Researcher: The target is a CesT family type III secretion system chaperone from an unclassified Hydrogenophaga.

Target sequence: MKHESPPPPPHGRDAFASLINATCERVGVAPAHAWLNLDVKNHQCATFQVDGVECIVSHRSIDPDALFIHCVFGQVPEARSAEALLALLQLNMAMYGGGSPTFGADTARNLLLCVEERLQDMRAEDLGQRLEHLAMQALGWRKAWLTHA

Starting minibinder: MRKEIIDYFIKFAEEGRDDEEEVYNYLKERVKDEELKDAAIIGYGLVNRIANKKIKKTKSSKEKRKIYRQLYKVSKAYFKVLEEVLS

This is the structural model for those sequences.
């Protein structure tokens, strides 16, 4: 007869777009300044600058329940690159599990701090706090590891 | 690295302590200079893992903010040690 089931968790492109727009409002950024060229049905990206760290927040249709955050904090150094990369790998192992961020590098030798979050668990305040946290960690590593004398 | 040092990092993180100077002083006083880099890496990693697990289980934005603040303060101690040993 009457069936009352809970609504499905928010997911997908529309939920992601709503989250990004609400985050923009909360942090005082015009959406036009955050949204990257998003004429792609399957992939949406927005950027936030937090204390000089570029944070990219993305969603892919193939992963409707997830969002991804990539914070760019530096480049693979020219000198002692093997030592630096080994330390980052050791950090990944020390942080492994529990939803911790992961260090990575892209094909342009950018150093990234990356995390996957569940879209259904993210409100605009939560995303803002997560971005601030990731940016501060990225700045700490940029200063501690990638600065030379 | 000595078990005593690892136990300290875990206990500090689980208790939700945020005394940045205490962590820094512990490292400088209780860890040999040659081990400081490894200790800072491991300590940072452990406190991050514990804090992120708490954040995932917490629904309250206020409680998440508290955990983030604690993590930031402690992270600064580890970063300070790393800056000193890598410079």
């Amino acid at each position: 007869m009457k069936h009352e089931s809970p609504p499905p968790p928010p997911h997908g492109r529309d939920a992601f777009a709503s989250l990004i727009n609400a985050t923009c409002e909360r942090v005082g950024v015009a959406p036009a300044h955050a949204w990257l060229n998003l004429d792609v049905k399957n992939h949406q990206c927005a950027t936030f600058q937090v204390d000089g760290v570029e944070c990219i927040v993305s969603h892919r249709s193939i992963d409707p329940d997830a969002l991804f955050i990539h914070c760019v904090f530096g480049q693979v150094p020219e000198a002692r690159s093997a030592e630096a990369l080994l330390a980052l790998l050791q950090l990944n192992m020390a942080m492994y599990g529990g939803g911790s961020p992961t260090f990575g590098a892209d094909t342009a030798r950018n150093l990234l701090l990356c995390v996957e979050e569940r879209l259904q668990d993210m409100r605009a305040e939560d995303l803002g706090q997560r971005l601030e946290h990731l940016a501060m960690q990225a700045l700490g590593w940029r200063k501690a590891w990638l600065t030379h004398a | 690295m000595r078990k005593e040092i690892i136990d300290y990092f875990i206990k500090f993180a689980e208790e939700g302590r945020d005394d940045e100077e205490e962590v820094y002083n512990y490292l400088k006083e209780r860890v040999k200079d040659e081990e400081l880099k490894d200790a800072a890496i491991i300590g940072y990693g452990l406190v991050n893992r514990i804090a992120n697990k708490k954040i995932k289980k917490t629904k309250s934005s206020k409680e998440k903010r508290k955990i983030y603040r604690q993590l930031y303060k402690v992270s600064k101690a580890y970063f300070k040690v790393l800056e000193e040993v890598l410079s």

Modeller: All structures and binding changes here are computed predictions, not measurements.

Researcher: The first design is K64R+Y68I+L86I, in the binder's fourth helix. K64 forms a salt bridge with target D126, Y68 lies against target Q129, R130 and H133, and L86 meets target W145. Would these substitutions strengthen the binder's grip?

Modeller: No, the predicted grip weakens, so the starting design stays. R64 and I86 keep their partners, but I68 loses target R130, and binder K59 and S61 lose hydrogen bonds to target R123. Isoleucine may cover too little of the tyrosine's surface, though its effect isn't isolated.

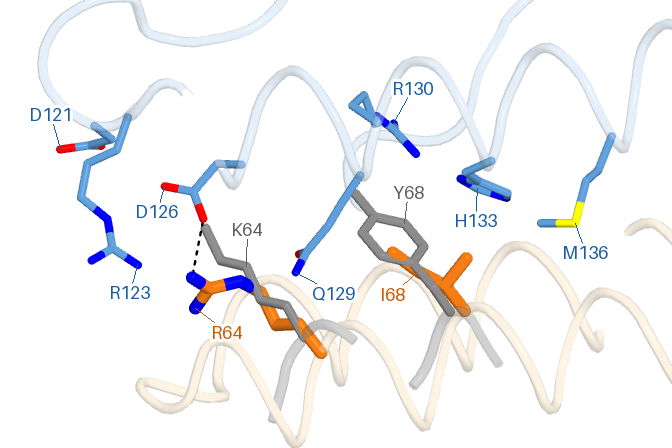
Binder Y68I and K64R, with old side chains in gray, new ones in orange, and target residues including D126, R130 and H133 in blue. In every panel, a dashed line is a polar contact in that particular model; only those that persist from model to model count as bonds in the text.

Researcher: F12L+N25E+T58S changes the binder's first helix, second helix and a loop, at positions with no stable target contact. Does it improve or worsen binding?

Modeller: It improves predicted binding, and all three carry forward. The new residues don't engage the target either, and binder K59 loses its backbone hydrogen bond to target R123. The contacts don't explain the gain.

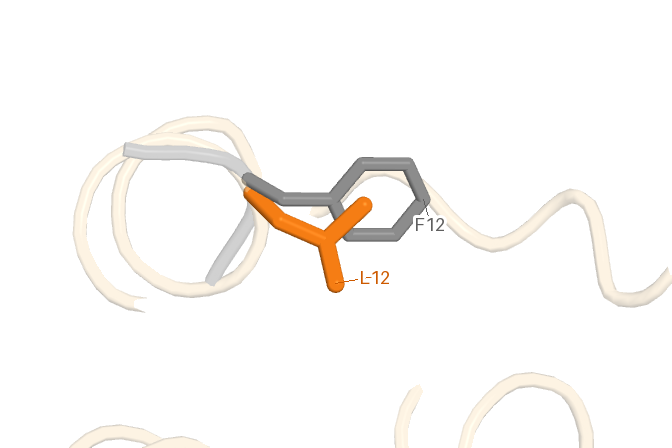
Binder F12L, with no target residue near enough to draw.

Researcher: Binder Y44, in the third helix, touches target M95 and both packs against and hydrogen-bonds to Q137 and W141. Does Y44F disrupt the association?

Modeller: No, the modelled association is promoted, and F44 joins the best design so far. Without the hydroxyl those bonds disappear, and the ring only grazes target L91 and Q137. Meanwhile, binder L46 gains contact with target A94, and binder Y68 hydrogen-bonds to target R130. Removing the hydroxyl may let the helices settle better elsewhere.

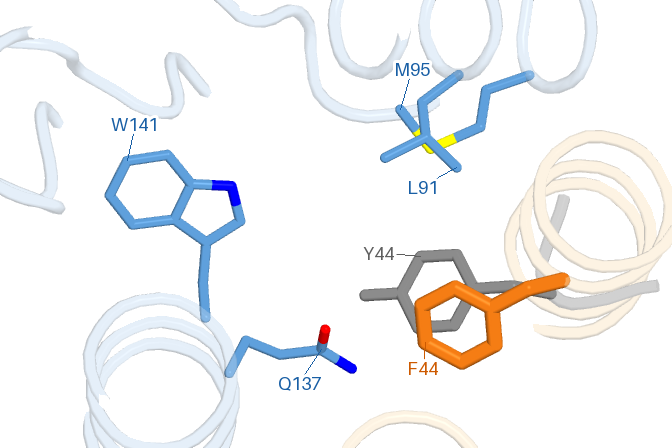
Binder Y44F beside target L91, M95, Q137 and W141.

Researcher: Binder I41, in the third helix, rests on target A87 and L91, while L71, in the fourth, meets target H133. Would I41L+L71V tighten the grip?

Modeller: No, predicted binding stays roughly where it was, and neither is kept. Both new residues retain the old partners, suggesting that these patches tolerate some variation among branched hydrophobic side chains.

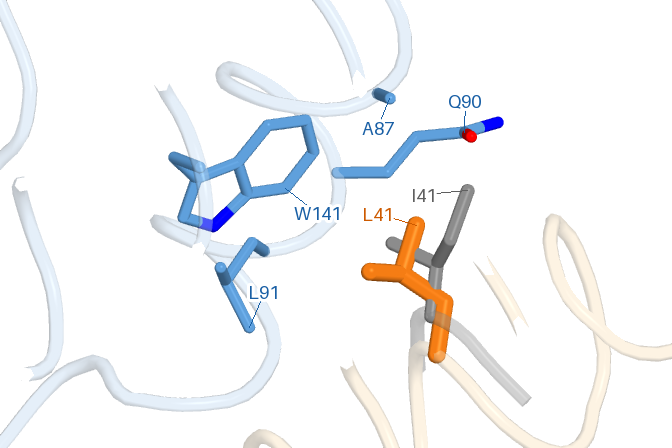
Binder I41L near target A87, Q90, L91 and W141.

Researcher: The binder's E83, late in the fourth helix, lies against target K143, A144 and H148. Can you tell me whether E83Q improves or worsens binding?

Modeller: It worsens predicted binding sharply and is dropped. Q83 only brushes target K143 and A144, and binder K37 and K56 lose their salt bridges. Glutamine is about the same size but neutral, so the negative charge probably matters, perhaps through attraction to target K143, although no salt bridge is modelled there.

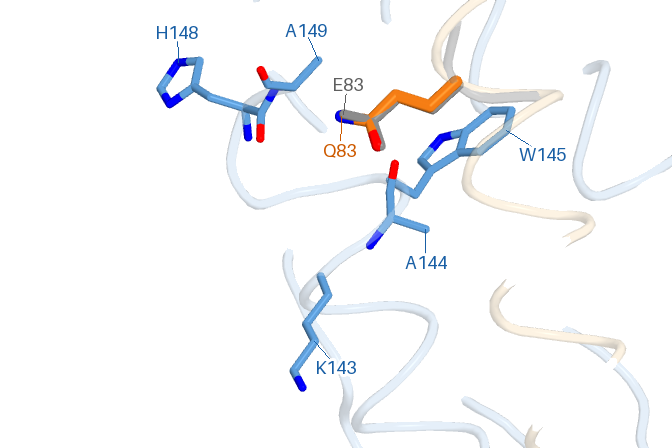
Binder E83Q near target K143, A144 and H148, with the old binder overlaid on the new pose.

Researcher: Back at binder I41, which sits on target A87 and L91, does I41M disrupt the association?

Modeller: Yes, severely in the prediction, so isoleucine stays. Methionine leaves those partners for target W141, which binder F44 and Y78 now also contact. Since leucine holds the original patch, a branched side chain may seat this helix in a way that flexible, unbranched methionine doesn't.

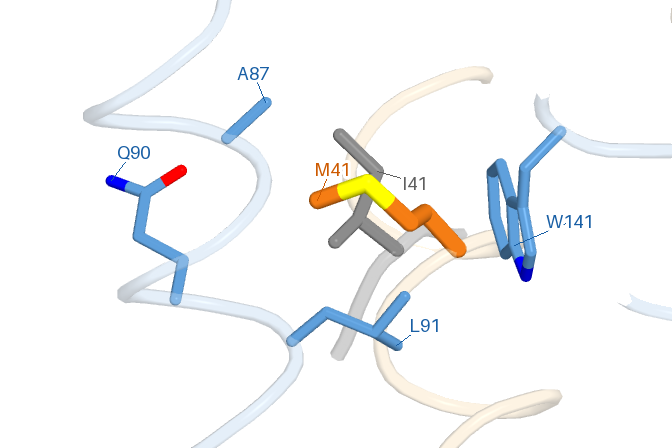
Binder I41M with target A87, Q90, L91 and W141.

Researcher: Binder L46, in the third helix, touches target A94, and Y72, in the fourth, touches target M136. Would L46Q+Y72D strengthen the grip?

Modeller: Yes, binding is predicted to strengthen, making this the best design so far. Q46 hydrogen-bonds to the backbone of target A94. D72 hydrogen-bonds to target H133 and still touches M136, which binder K76 now reaches too. The added polar bonds plausibly help, but neither substitution can be credited alone.

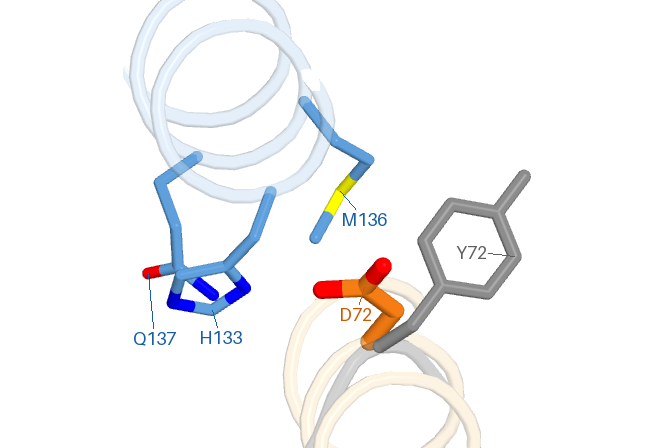
Binder Y72D beside target H133, M136 and Q137.

Researcher: In the binder's third helix, D38 grazes target Q90, and K56 touches target G99 and pairs with E117. Binder E83 rests on target K143 and A144. Does D38S+K56R+E83F improve or worsen binding?

Modeller: It makes computed binding much worse, and none is kept. S38 has no lasting contact. R56 keeps its partners and adds hydrogen bonds to the target backbone, but approaches the positive target R130. F83 lies against target W141, A144 and W145. Charge repulsion could contribute, as could losing the acid at binder position 83, which would agree with E83Q.

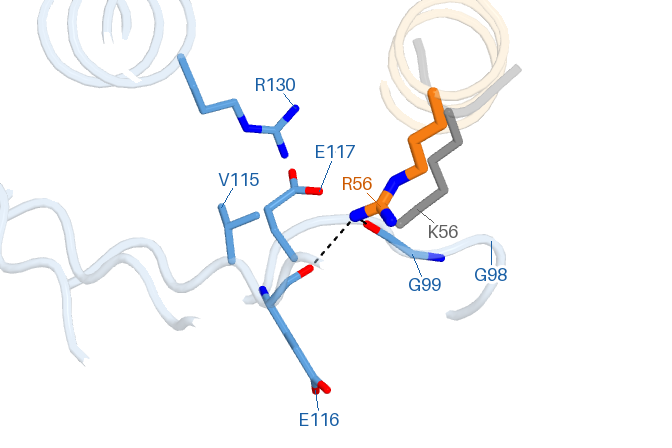
Binder K56R near target G99, E116, E117 and R130.

Researcher: In the binder's third helix, G45 lightly touches target L91, A94 and M95, and N48 leans on M95. Does G45A+N48Q disrupt the association?

Modeller: Yes, the predicted association is badly disrupted, so both are discarded. A45 presses against target M95, Q48 switches to a hydrogen bond with target Q137, and binder R49 loses M95. Both substitutions add bulk, so I suspect the helix has little spare room here.

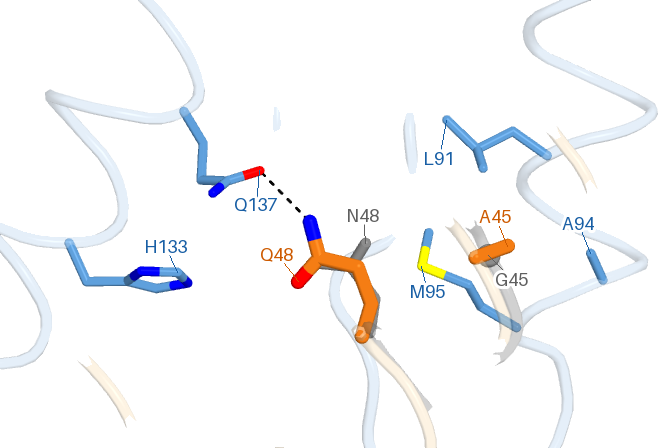
Binder G45A and N48Q with target L91, A94, M95 and Q137.

Researcher: Binder D38 makes only glancing contact with target Q90. Would D38F strengthen the grip?

Modeller: No, the modelled grip weakens, and D38 stays. Phenylalanine does settle against target Q90, but binder K56 loses target E117 and binder L82 loses target W145. A hydrophobic ring on a polar glutamine may gain too little to offset changes elsewhere.

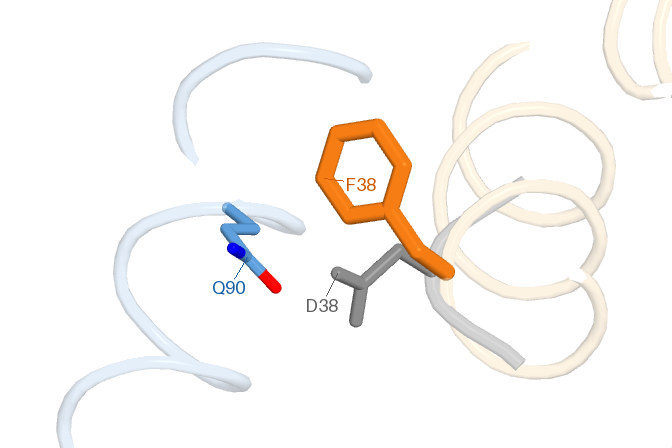
Binder D38F beside target Q90.

Researcher: At opposite ends of the binder's fourth helix, S61 touches target E125 and hydrogen-bonds to D126 and Q129, while L82 rests on target A144 and W145. Can you tell me whether S61D+L82A helps or hurts binding?

Modeller: It hurts predicted binding, and the pair is dropped. D61 gains a salt bridge with target R123 but sits near the acidic E125 and D126. A82 hardly reaches the leucine's partners. Repulsion, lost hydrophobic packing or both could be responsible.

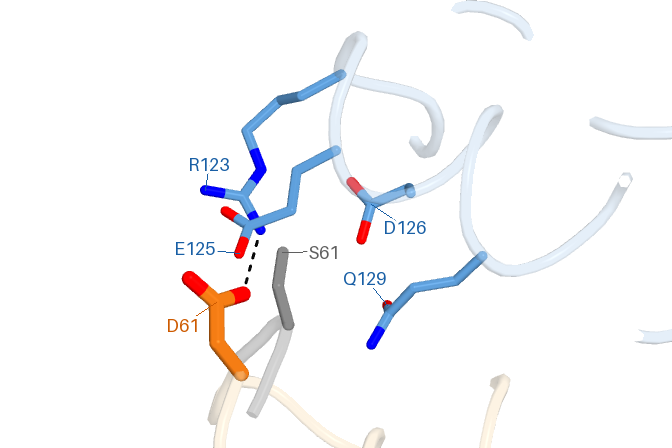
Binder S61D among target R123, E125, D126 and Q129.

Researcher: From the binder's third helix, K37 forms a salt bridge with the target's E83, and K56 forms one with target E117 while touching G99. Does K37H+K56S disrupt the association?

Modeller: No, the computed association is about the same, and the best design so far keeps its lysines. Neither replacement holds a steady target contact. These salt bridges may contribute little, as often happens when water competes for charged groups.

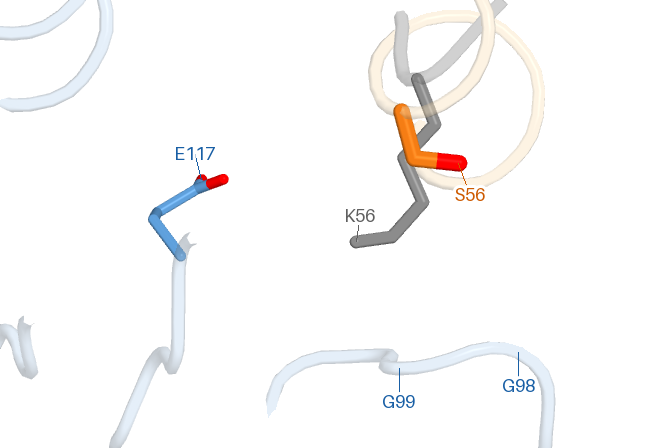
Binder K56S near target G98, G99 and E117.

Researcher: In the fourth helix, binder K64 pairs with target D126 close to R123, and binder F79 lies against target Q137, G140 and W141. Would K64L+F79V strengthen the grip?

Modeller: No, binding is predicted to be far weaker, so neither carries forward. The binder can't be placed reliably, leaving its new contacts unknown. Leucine can't form the salt bridge, and valine probably can't fill the ring's space, but their effects can't be separated.

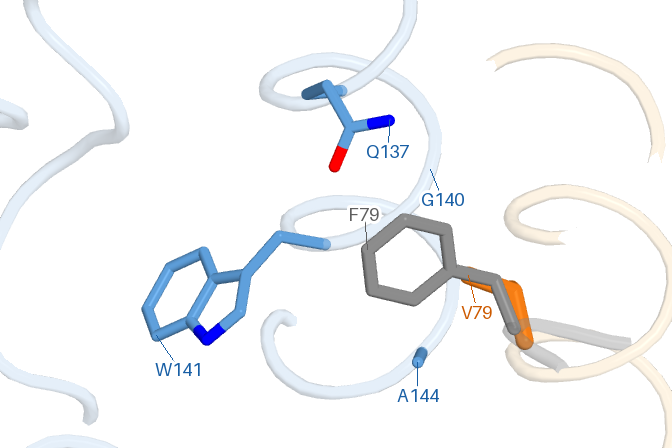
Binder F79V overlaid on the earlier design's pose, with target Q137, G140, W141 and A144.

Researcher: Binder R49, in the third helix, touches target M95, while binder D72 hydrogen-bonds to target H133 and touches M136. Does R49F+D72H improve or worsen binding?

Modeller: It worsens modelled binding and is set aside. F49 spreads over target M95, Y96 and G97, but H72 keeps only target M136, and binder K76 loses its contact there. The missing hydrogen bond may outweigh the extra packing, though the phenylalanine could itself be unfavorable.

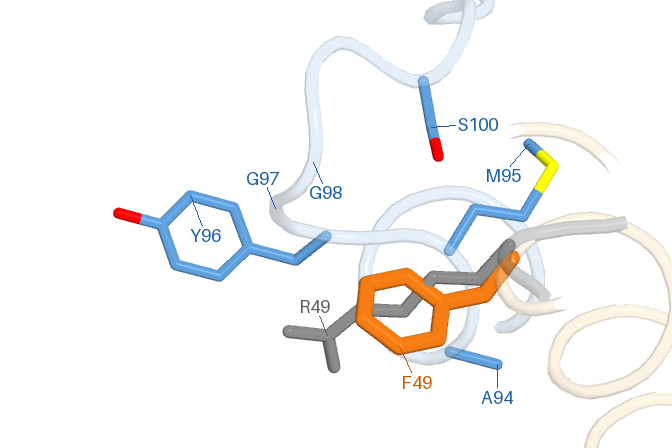
Binder R49F beside target M95, Y96 and G97.

Researcher: S87, at the binder's C-terminus, has no stable target contact. Does S87R disrupt the association?

Modeller: Yes, the predicted association weakens, so serine stays. Arginine finds no steady partner either. Binder L86 gains target H148, and binder K37 loses its salt bridge, but that bridge appears dispensable in K37H+K56S. The contacts offer no clear explanation.

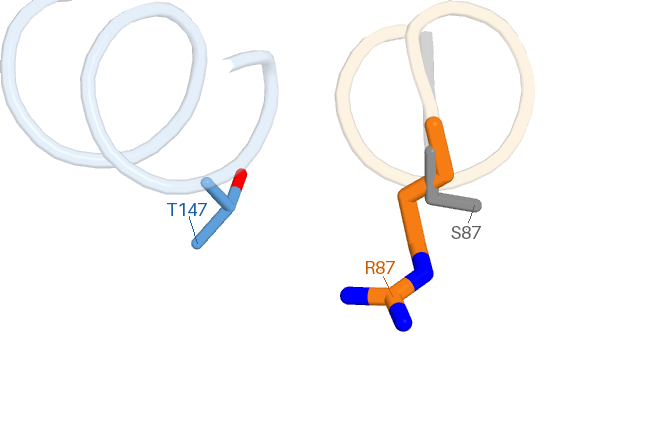
Binder S87R near target T147.

Researcher: Binder F79 sits against target Q137, G140 and W141. Would F79L alone strengthen the grip?

Modeller: No, the predicted grip weakens greatly, and F79 stays. Leucine retains target G140 and W141 but loses Q137, while binder L82 loses target W145 and binder K37 and R65 lose salt bridges. A broad, flat ring probably suits the surface left open by the target's glycine, which also fits the design containing F79V.

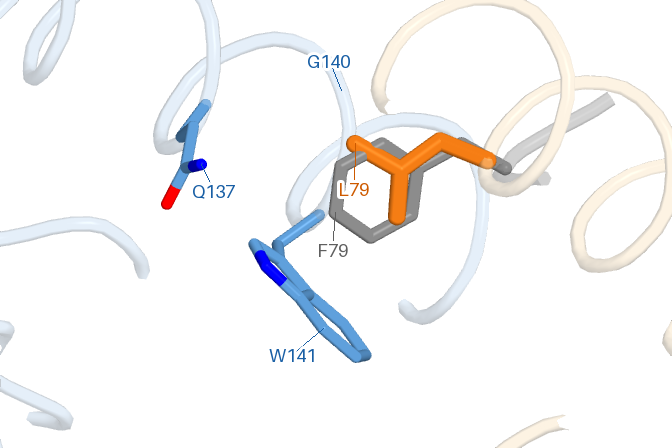
Binder F79L with target Q137, G140 and W141.

Researcher: Which design is best overall?

Modeller: The one carrying F12L+N25E+Y44F+L46Q+T58S+Y72D. It is predicted to bind far better than the starting design, and its interface is modelled with confidence.

Final sequence: MRKEIIDYFIKLAEEGRDDEEEVYEYLKERVKDEELKDAAIIGFGQVNRIANKKIKKSKSSKEKRKIYRQLDKVSKAYFKVLEEVLS

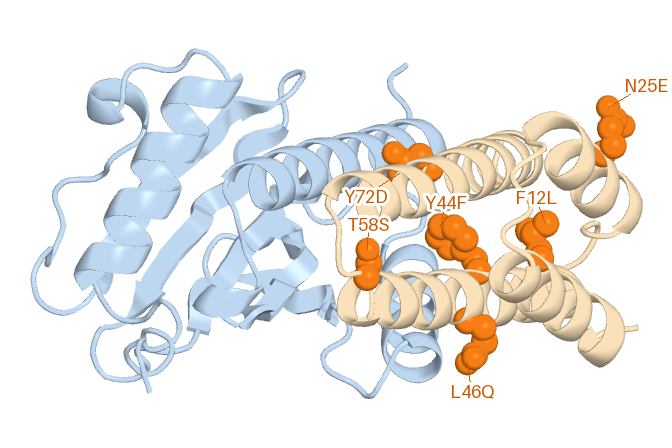
The final complex, with the target in pale blue, the binder in pale orange, and side chains that differ from the start as orange spheres.

Researcher: What does this target want from a binder?

Modeller: The predictions favor an interface carried by the binder's third and fourth helices. On the fourth, the clearest preferences are aromatic F79 against target Q137, G140 and W141, and acidic E83 beside target K143. Evidence from combined substitutions also supports a large ring at binder position 68, aspartate at 72 to bond with target H133, and leucine at 82 against target W145. Neutral S61 and basic K64 appear to suit the target's acidic E125 and D126.

On the third helix, the predictions favor a branched hydrophobic residue at 41 against target A87 and L91, and phenylalanine over tyrosine at 44. Less certainly, they favor compact G45 and N48 by target M95, and Q46 bonding to the backbone of target A94. The salt bridges from binder K37 and K56 look optional.

They argue against shrinking binder F79, removing the charge of binder E83, or introducing methionine at 41, phenylalanine at 38 or arginine at 87. Extra bulk at 45 and 48 and an acid at 61 are also suspect. A new local contact often comes with losses elsewhere, so each substitution needs judging across the whole interface.